Q: The target is a mitochondrial glycoprotein family protein from Brassicales, possibly a single domain of it, with this sequence: MRNKVNSLLKRGLKVVGDGMLLNIIQSELRHEISNPRFLGVETGKLGSFELDWDSPGNRDVVLRRRFDSGEEVVVSALLQQEPIDDDADDIAFPRGAVAKVCISKPSLSSVLQFDCRVLETGRGSSDFEIERAFYIRSLCGSSPNGGDFFSTLDLRLQDALKQYLTSKGISEGLTNYILCHLNKKEQEQYVNWLRKLESTVSHSLKQ

The starting binder is an antibody Fv, with these heavy and light chains: VH: EVQLVESGGGLVQPGKSLKLSCEASGFTFSKYQMHWVRQAPGRGLESVAYISSSGSSTKYADAVKGRFTVSRDNAKNLLFLQMNILKSEDTAMYYCARYEIKNTYWGQGTMVTVSS VL: DIQMTQSPSSLPASLGDRVTINCQASQDIFYYLNWYQQKPGKAPKLLIYYTDFLEDGVPSRFSGSGSGRDSSFTISSLESEDIGSYYCQQLRDVPFTFGPGTKLEIK

Computed backbone of the complex, before any changes:
């Protein structure tokens, strides 16, 4: 199916002249900016986290918090490709995020890692779900011991681990920030790309 | 045709309460976030309150936080602003507004005067 | 809340002048900025949306530019009907705050 769609698009591109292409680009740009679905949704808060890595060309972000003890918490969050199910009418962000939460202590050679999903739970609200919890013994690329699926753990342990992450700052403020930042960045990158494409096509028409 | 009609303004003493209404027509009200904006005589525009399309999320300007409450009745196409503990600086024309980036709609406004 | 400033606060100008009004935000608002014109006793009228898109029916002498924190609004040749107050508004985060306004007057 994907190869068939690409072939049809190539045929369409052969037929489309620069003037028609410009009109299509401008129509898409106008559509994208007229009523963004997350208009009015409050950006979350970093709290004690710092923005360690944020590239305008990427769909990810790295957040870091350092404690006085030398402990560090690093959150690597990535926007999911697939949108959340469209039948949820009261959500602002079409895509959730996956987050790797890594906790390191200065005296330990291993890193505790949580694989999490970050999802909007209502407009202006979000939460995280732990999918896996495990530790990594080495930074040299050794296969980590496979973590248990979080849902198979004792319920008191599940709750304690979630409370532990919350105590490190993984809370609604941060999950709102992650969702808002990544979804807005994706839309802004698309708008920037459309504006650059429009400019390029317009210069061709002027010759 | 999108129409927004405010009502409920008037003269009120400081410390008292007043409830504004905005009746919406010409669009599916429940699909749109709504806003209250005010303008004191001879002064600029000031955002007062925001409410999401479902009513589940609200935001307020600092000057009115804790005193004003925005709400909506999506079945009746009504937006409300409950104003408590009114102060003289709350004297303004109050507009209800529907913002999208391109499409912006304003009512004609209702005047609130807070005077002893 | 995102704080918005405008300069100048009052702008006397002559017919035919090129007029520029500046707007600044306390944080990055990308292109989420609208410009409004307000006549006394009337609701604001949208002129420019998303920084530089002209609203339908607005004369081409009006334009906008900028991004991030800094935006500007320009009237290429002032006409008598352009007298009034001008406001920028950010639409990045609620509440969608306005600039304090610029009163455009004939010299």
């Amino acid at each position: 199916m994907r190869n068939k769609v690409n072939s049809l698009l190539k045929r369409g591109l052969k037929v489309v002249g620069d003037g028609m292409l410009l009109n299509i680009i401008q129509s898409e740009l106008r559509h994208e900016i007229s009523n963004p679905r997350f208009l009015g949704v409050e950006t979350g808060k970093l709290g004690s986290f710092e923005l360690d890595w944020d590239s305008p060309g990427n769909r990810d972000v790295v957040l870091r918090r350092r404690f006085d003890s030398g402990e560090e918490v690093v959150v690597s969050a990535l926007l999911q490709q697939e949108p959340i199910d469209d039948d949820a009418d009261d959500i602002a962000f079409p895509r959730g995020a996956v987050a790797k939460v890594c906790i390191s202590k200065p005296s330990l050679s291993s890193v505790l890692q949580f694989d999490c999903r970050v999802l909007e739970t209502g407009r202006g609200s979000s939460d995280f779900e732990i999918e896996r919890a495990f530790y990594i013994r080495s930074l040299c690329g050794s296969s980590p011991n496979g973590g248990d699926f979080f849902s198979t753990l004792d319920l008191r342990l599940q709750d304690a681990l979630k409370q532990y992450l919350t105590s490190k700052g993984i809370s609604e403020g941060l999950t709102n920030y992650i969702l808002c930042h990544l979804n807005k960045k994706e839309q802004e990158q698309y708008v920037n790309w459309l504006r650059k494409l429009e400019s390029t096509v317009s210069h061709s028409l002027k010759q | 045709e999108v129409q927004l009609v405010e009502s409920g303004g008037g003269l009120v003493q400081p410390g008292k309460s007043l409830k504004l209404s905005c009746e919406a027509s010409g669009f599916t009200f429940s699909k749109y976030q709504m806003h209250w904006v005010r303008q004191a005589p001879g002064r600029g525009l000031e955002s007062v309150a925001y409410i999401s399309s479902s009513g589940s999320s609200t935001k307020y300007a600092d000057a009115v936080k804790g005193r004003f409450t925005v709400s909506r009745d999506n079945a009746k196409n009504l937006l409300f602003l409950q104003m408590n503990i009114l102060k003289s600086e709350d004297t303004a024309m109050y507009y209800c507004a529907r913002y999208e980036i391109k499409n912006t709609y304003w009512g004609q406004g209702t005047m609130v005067t807070v005077s002893s | 809340d995102i704080q918005m400033t405008q300069s100048p606060s009052s702008l006397p100008a002559s017919l035919g002048d090129r007029v520029t009004i500046n707007c600044q935000a306390s944080q990055d608002i990308f292109y989420y900025l609208n410009w409004y014109q307000q006549k006394p006793g009337k609701a604001p009228k949208l002129l420019i949306y998303y920084t530089d898109f002209l609203e339908d029916g607005v004369p081409s002498r009006f334009s906008g530019s900028g991004s991030g924190r800094d935006s500007s609004f320009t009237i290429s040749s002032l006409e008598s009907e352009d007298i009034g107050s001008y406001y920028c508004q950010q639409l990045r985060d609620v509440p969608f705050t306005f600039g304090p306004g610029t009163k455009l007057e004939i010299k």

Where do the two meet?

A: The target offers a helical surface, including Leu29, Ile33, Ser34, Lys184, Glu188, Val191 and Arg195, and loops carrying Asn35, Leu39, Gly40, Glu42 and Arg123. The light chain lays aromatic side chains and salt bridges across the helices, while the heavy chain mainly meets the stretch from Ser34 to Glu42. Numbering is sequential along each chain, rather than by an antibody scheme. All structures and outcomes here are computed, not measured. Each variant is built on, and compared with, the best design so far, the incumbent.

Q: What happens with heavy Tyr99Phe/light Asp52Trp?

A: It ranks far lower, and the starting design stays. Heavy Tyr99 only grazes target Leu39, whereas light Asp52 forms a salt bridge with target Arg195. The variant has no reliable pose from which to read new contacts. Trading a charge partner for a bulky indole is a plausible cause, but the lost tyrosine hydroxyl could also matter.

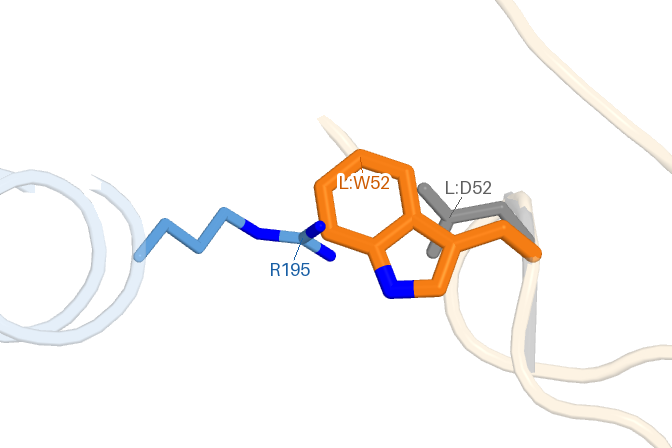
Light Asp52Trp near target Arg195, with the variant laid onto the earlier pose, the old side chain gray, the new one orange and target residues blue. Here and below, any dashes link polar atoms that lie close in one sampled model; only those that persist from model to model count as bonds in the text.

Q: How about heavy Glu100Gln/light Asp93Glu?

A: This pair is predicted to strengthen binding and becomes the incumbent. In CDR-H3, Glu100 merely brushes target Ser34 and Leu39, but Gln100 packs against target Asn35 and hydrogen-bonds to it. A neutral amide can both donate and accept hydrogen bonds, which suits an asparagine. In CDR-L3, Glu93 gives up the salt bridge from Asp93 to target Lys184 and finds no steady replacement. The glutamine looks the likelier source of the gain, though neither substitution is tested alone.

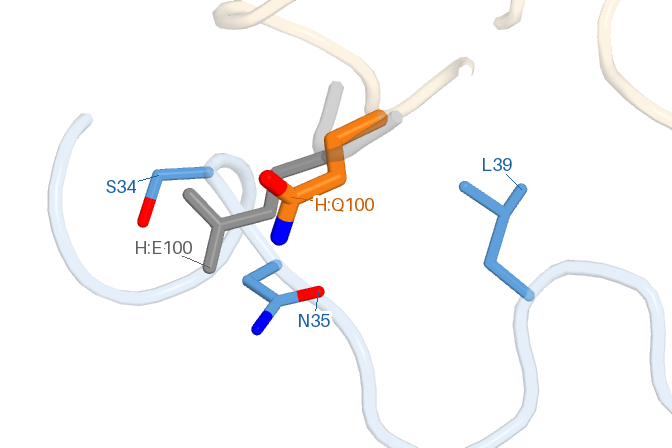
Heavy Glu100Gln with target Ser34, Asn35 and Leu39.

Q: And heavy Tyr50Trp/Ile101Pro?

A: By the model, it is much less likely to bind, so the incumbent stands. Heavy Tyr50 hydrogen-bonds to the backbone of target Gly40, and heavy Ile101 rests against target Ser34, Pro36 and Leu39. With both replaced, no dependable pose emerges. Tryptophan is larger and lacks the hydroxyl, while proline constrains the loop and has no backbone NH. Either could spoil the fit.

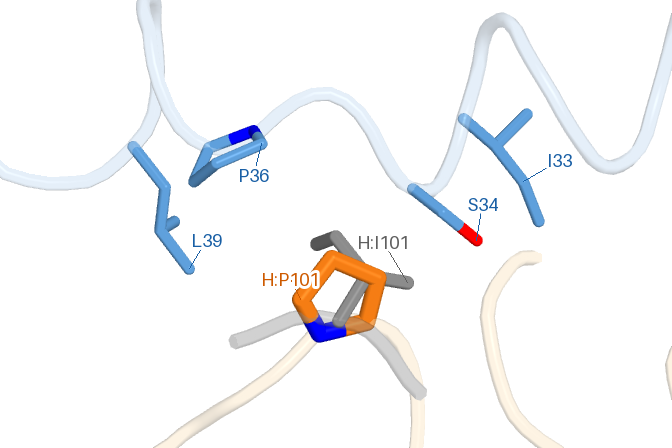
Heavy Ile101Pro with target Ile33, Ser34, Pro36 and Leu39.

Q: What does light Tyr31Lys/Phe53Trp do?

A: It underperforms in silico and is dropped. Light Tyr31 lies against target Arg195, but Lys31 has no lasting contact. Light Trp53 keeps the phenylalanine's contacts with target Leu29 and Ile33 and loses Arg30. Elsewhere, light Glu93 and Val94 gain hydrogen bonds to the target backbone, but light Phe30 leaves target Val191, light Tyr50 leaves Arg195, and light Arg92 comes near the like-charged target Lys184. Thinner packing on the helices may outweigh the new bonds.

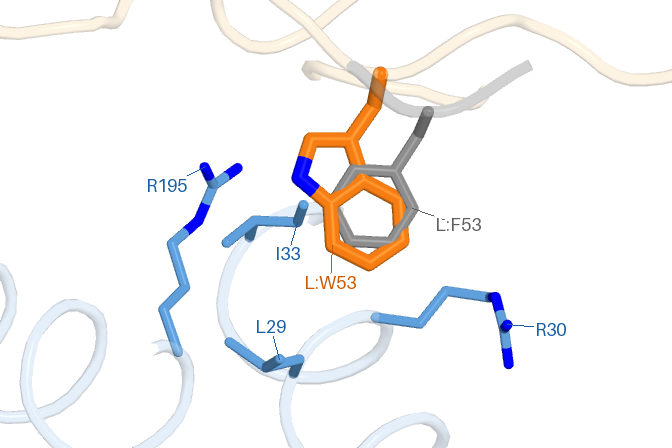
Light Phe53Trp with target Leu29, Arg30, Ile33 and Arg195.

Q: How does heavy Tyr50Phe/light Asp52Gly fare?

A: It is expected to hurt, and neither substitution is kept. Heavy Phe50 still touches target Gly40 but cannot make the tyrosine's hydrogen bond. Light Gly52 forfeits the salt bridge to target Arg195, and light Tyr50 loses its packing there too. Both polar anchors probably contribute, although their shares cannot be separated.

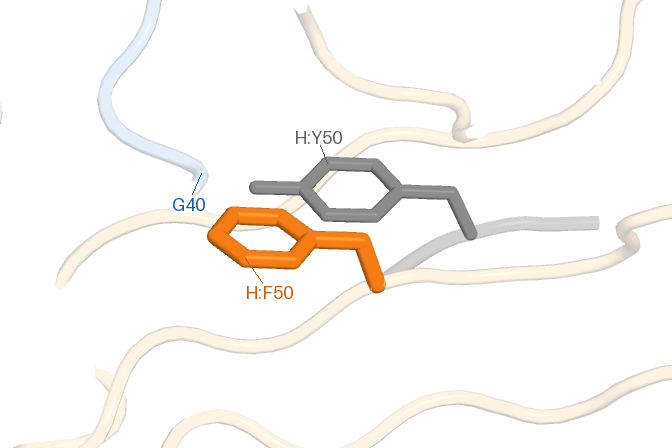
Heavy Tyr50Phe with target Gly40.

Q: What about light Phe53Ile by itself?

A: The model ranks it lower, so phenylalanine stays. In CDR-L2, the ring spans target Leu29, Arg30 and Ile33, while isoleucine reaches only the latter two. Being hydrophobic is evidently not enough. This patch seems to suit the reach and flat shape of a phenyl ring, and the earlier tryptophan also covered it incompletely.

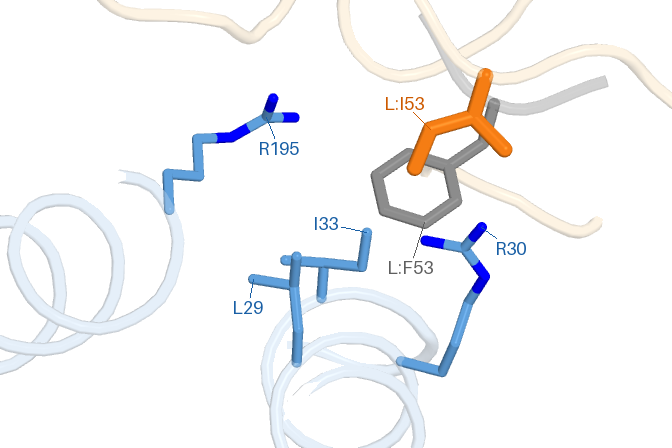
Light Phe53Ile with target Leu29, Arg30, Ile33 and Arg195.

Q: And heavy Ser53Glu?

A: It outperforms the incumbent in silico and takes its place. Ser53, in CDR-H2, scarcely reaches target Arg123, whereas the longer, negatively charged glutamate forms a salt bridge with it. This is the only substitution, so the gain belongs to it, most likely through that charge pair.

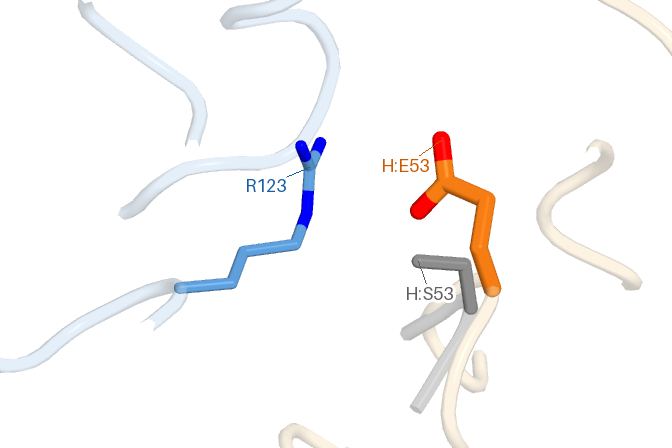
Heavy Ser53Glu with target Arg123, the old binder laid onto the new pose.

Q: What comes of light Phe30Met/Arg92Ser?

A: Binding is predicted to weaken, and the pair is set aside. Light Phe30 covers target Glu188, Val191 and Asn192, while Met30 touches Lys184 and Glu188. Light Ser92 exchanges the arginine's salt bridge with target Glu188 for hydrogen bonds to Lys184. Nearby tyrosines pick up contacts, but the light chain also loses packing on target Arg30, Val191 and Arg195. The missing ring, the missing salt bridge or both may be responsible.

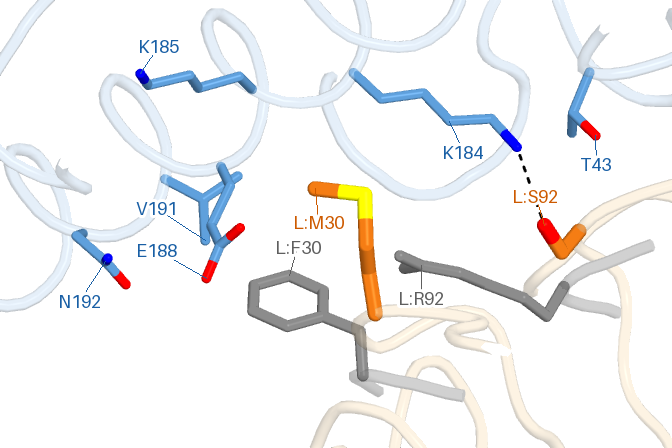
Light Phe30Met/Arg92Ser with target Thr43, Lys184, Lys185, Glu188, Val191 and Asn192.

Q: What is the effect of heavy Ser54Ile?

A: The ranking is essentially unchanged, and the incumbent remains. Neither serine nor isoleucine at this CDR-H2 position holds a contact with the target, so the added hydrophobic bulk apparently has nothing to meet. Light Tyr49 gains packing on target Ile33, with no evident benefit.

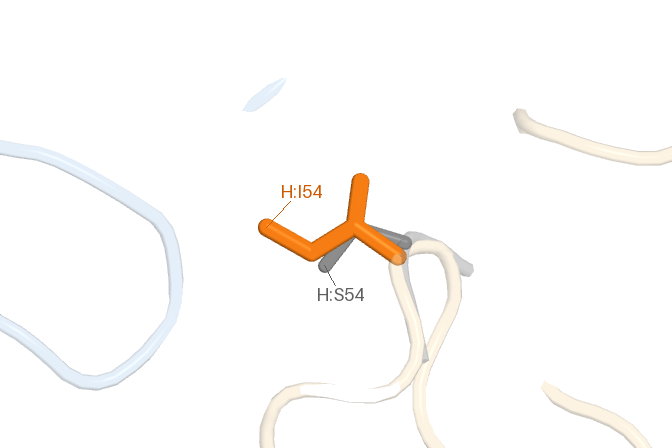
Heavy Ser54Ile, the old binder laid onto the new pose, with no target residue close enough to draw.

Q: How about light Tyr49Glu/Phe96Trp?

A: It ranks far below the incumbent and is discarded. Light Tyr49, a framework residue, lightly touches target Arg30, Ile33 and Ser34, and light Phe96 sits against target Leu39 and Gly40. Neither replacement keeps a steady contact. The pose shifts, separating heavy Glu53 from target Arg123 and heavy Gln100 from Asn35. The larger ring may not fit against the loop, or a carboxylate may be unwelcome beside target Ile33.

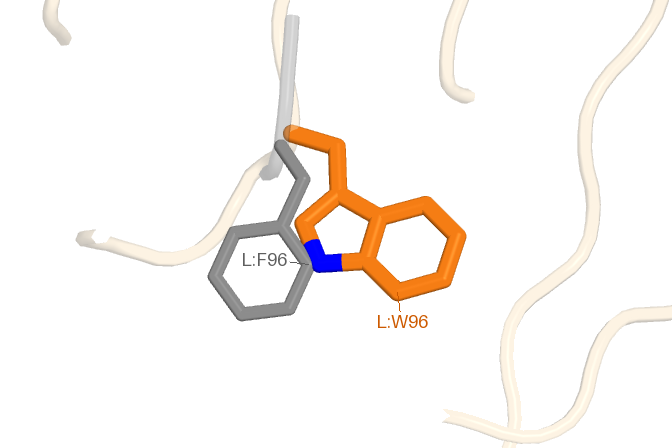
Light Phe96Trp, the old binder laid onto the new pose, with no target residue close enough to draw.

Q: And heavy Lys102Ser/light Arg92Ser?

A: By the model, it is about as likely to bind, so nothing is carried forward. Heavy Ser102 still touches target Ser34 but lacks the backbone hydrogen bond Lys102 makes there. Light Ser92 again swaps the bridge to target Glu188 for hydrogen bonds to Lys184. In a shifted pose, light Phe30 gains target His181 and Lys184, while the heavy chain loses its bonds to Arg123 and Asn35. Gains and losses may cancel, and light Arg92 appears replaceable.

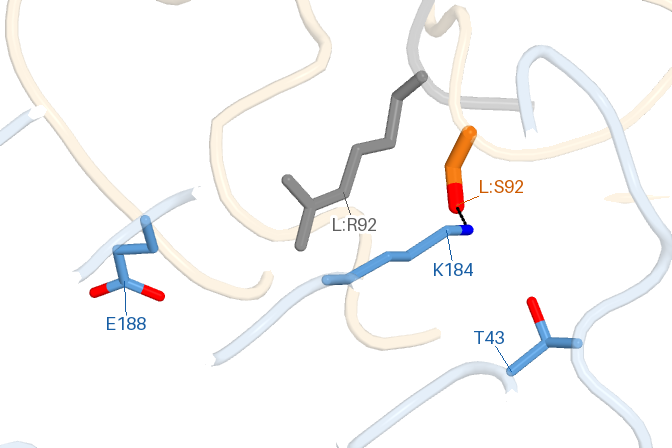
Light Arg92Ser with target Thr43, Lys184 and Glu188.

Q: What happens with light Tyr31Lys/Arg92His?

A: This variant ranks higher and is the new incumbent. Light Lys31 packs against target Glu188, where Tyr31 lay against Arg195. Light His92 gives up the salt bridge to Glu188, but packs on target Lys184 and hydrogen-bonds to it through both backbone and side chain. Light Phe30 moves from target Glu188, Val191 and Asn192 to His181 and Lys184, and light Asp28 comes near the like-charged target Asp54. Lys31 also appeared in a lower-ranked variant, so any benefit from it seems to depend on context. Here it may supply positive charge near Glu188 as the arginine departs.

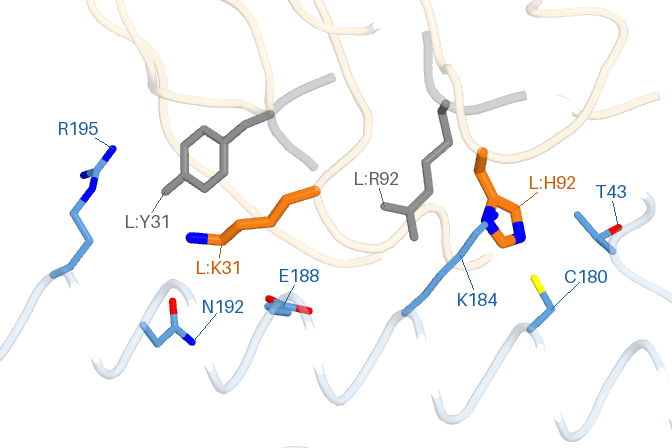
Light Arg92His/Tyr31Lys with target Thr43, Cys180, Lys184, Glu188, Asn192 and Arg195.

Q: What does heavy Lys59Thr/light Tyr49Thr do?

A: It is expected to hurt binding and is not adopted. Heavy Lys59 forms a salt bridge with target Glu42, and light Tyr49 rests on target Ile33. The short threonines hold neither contact. Light Leu91 gains packing on target Leu39, but heavy Tyr50 and Gln100 lose their hydrogen bonds to Gly40 and Asn35. Reach probably matters at one or both substituted positions.

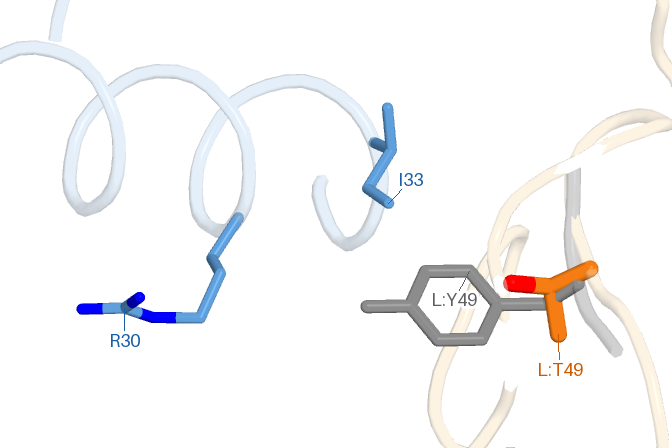
Light Tyr49Thr with target Arg30 and Ile33.

Q: And light His92Ser?

A: Serine underperforms histidine in silico, so His92 stays. Both hydrogen-bond to target Lys184, but only histidine also packs against it. The heavy chain loses its bonds to target Gly40, Arg123 and Asn35 as well. This single substitution suggests that the ring helps steady the wider interface, beyond what the hydrogen bonds provide.

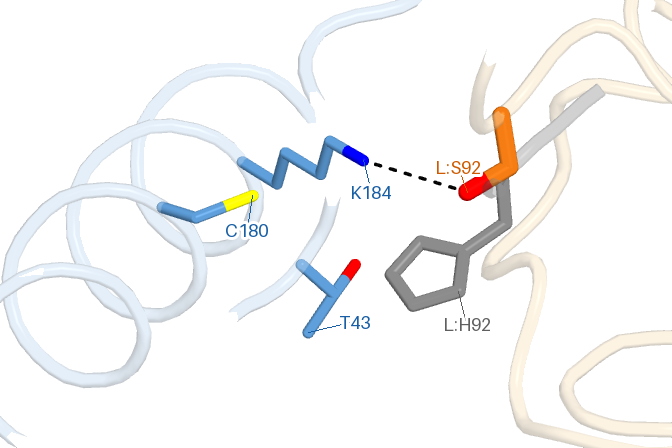
Light His92Ser with target Thr43, Cys180 and Lys184.

Q: Which design is best overall?

A: The one carrying heavy Ser53Glu/Glu100Gln and light Tyr31Lys/Arg92His/Asp93Glu. It ranks far above the start, with a confidently predicted interface. Its sequences are: VH: EVQLVESGGGLVQPGKSLKLSCEASGFTFSKYQMHWVRQAPGRGLESVAYISESGSSTKYADAVKGRFTVSRDNAKNLLFLQMNILKSEDTAMYYCARYQIKNTYWGQGTMVTVSS VL: DIQMTQSPSSLPASLGDRVTINCQASQDIFKYLNWYQQKPGKAPKLLIYYTDFLEDGVPSRFSGSGSGRDSSFTISSLESEDIGSYYCQQLHEVPFTFGPGTKLEIK

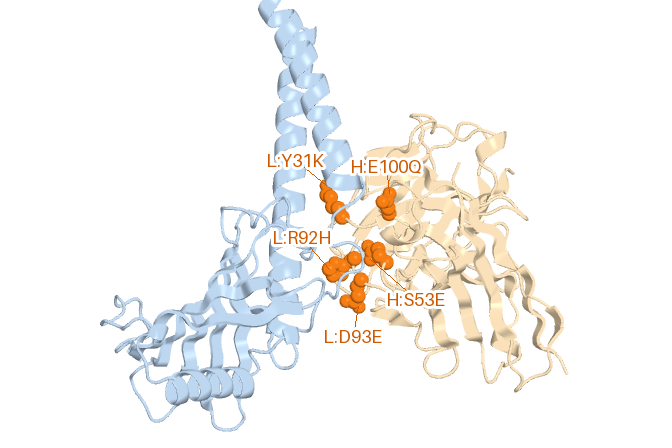
The whole final complex, with the target pale blue, the binder pale orange and side chains that differ from the start as orange spheres.

Q: What does this target want from a binder?

A: Single substitutions give the clearest guidance. The predictions favor glutamate at heavy 53 for target Arg123, phenylalanine at light 53 for target Leu29 and Ile33, and histidine over serine at light 92 for target Lys184.

With less certainty, since the evidence comes from pairs, they favor an amide at heavy 100 for target Asn35, and lysine at light 31 near target Glu188 when His92 accompanies it. They also favor keeping the charge pairs of light Asp52 with target Arg195 and heavy Lys59 with target Glu42, the hydroxyl of heavy Tyr50 for target Gly40, and the packing of heavy Ile101 and light Phe30, Tyr49 and Phe96.

They lean against removing those anchors or putting proline at heavy 101. Every variant that introduces tryptophan ranks lower, though always with a second substitution, and added bulk at heavy 54 brings no predicted gain.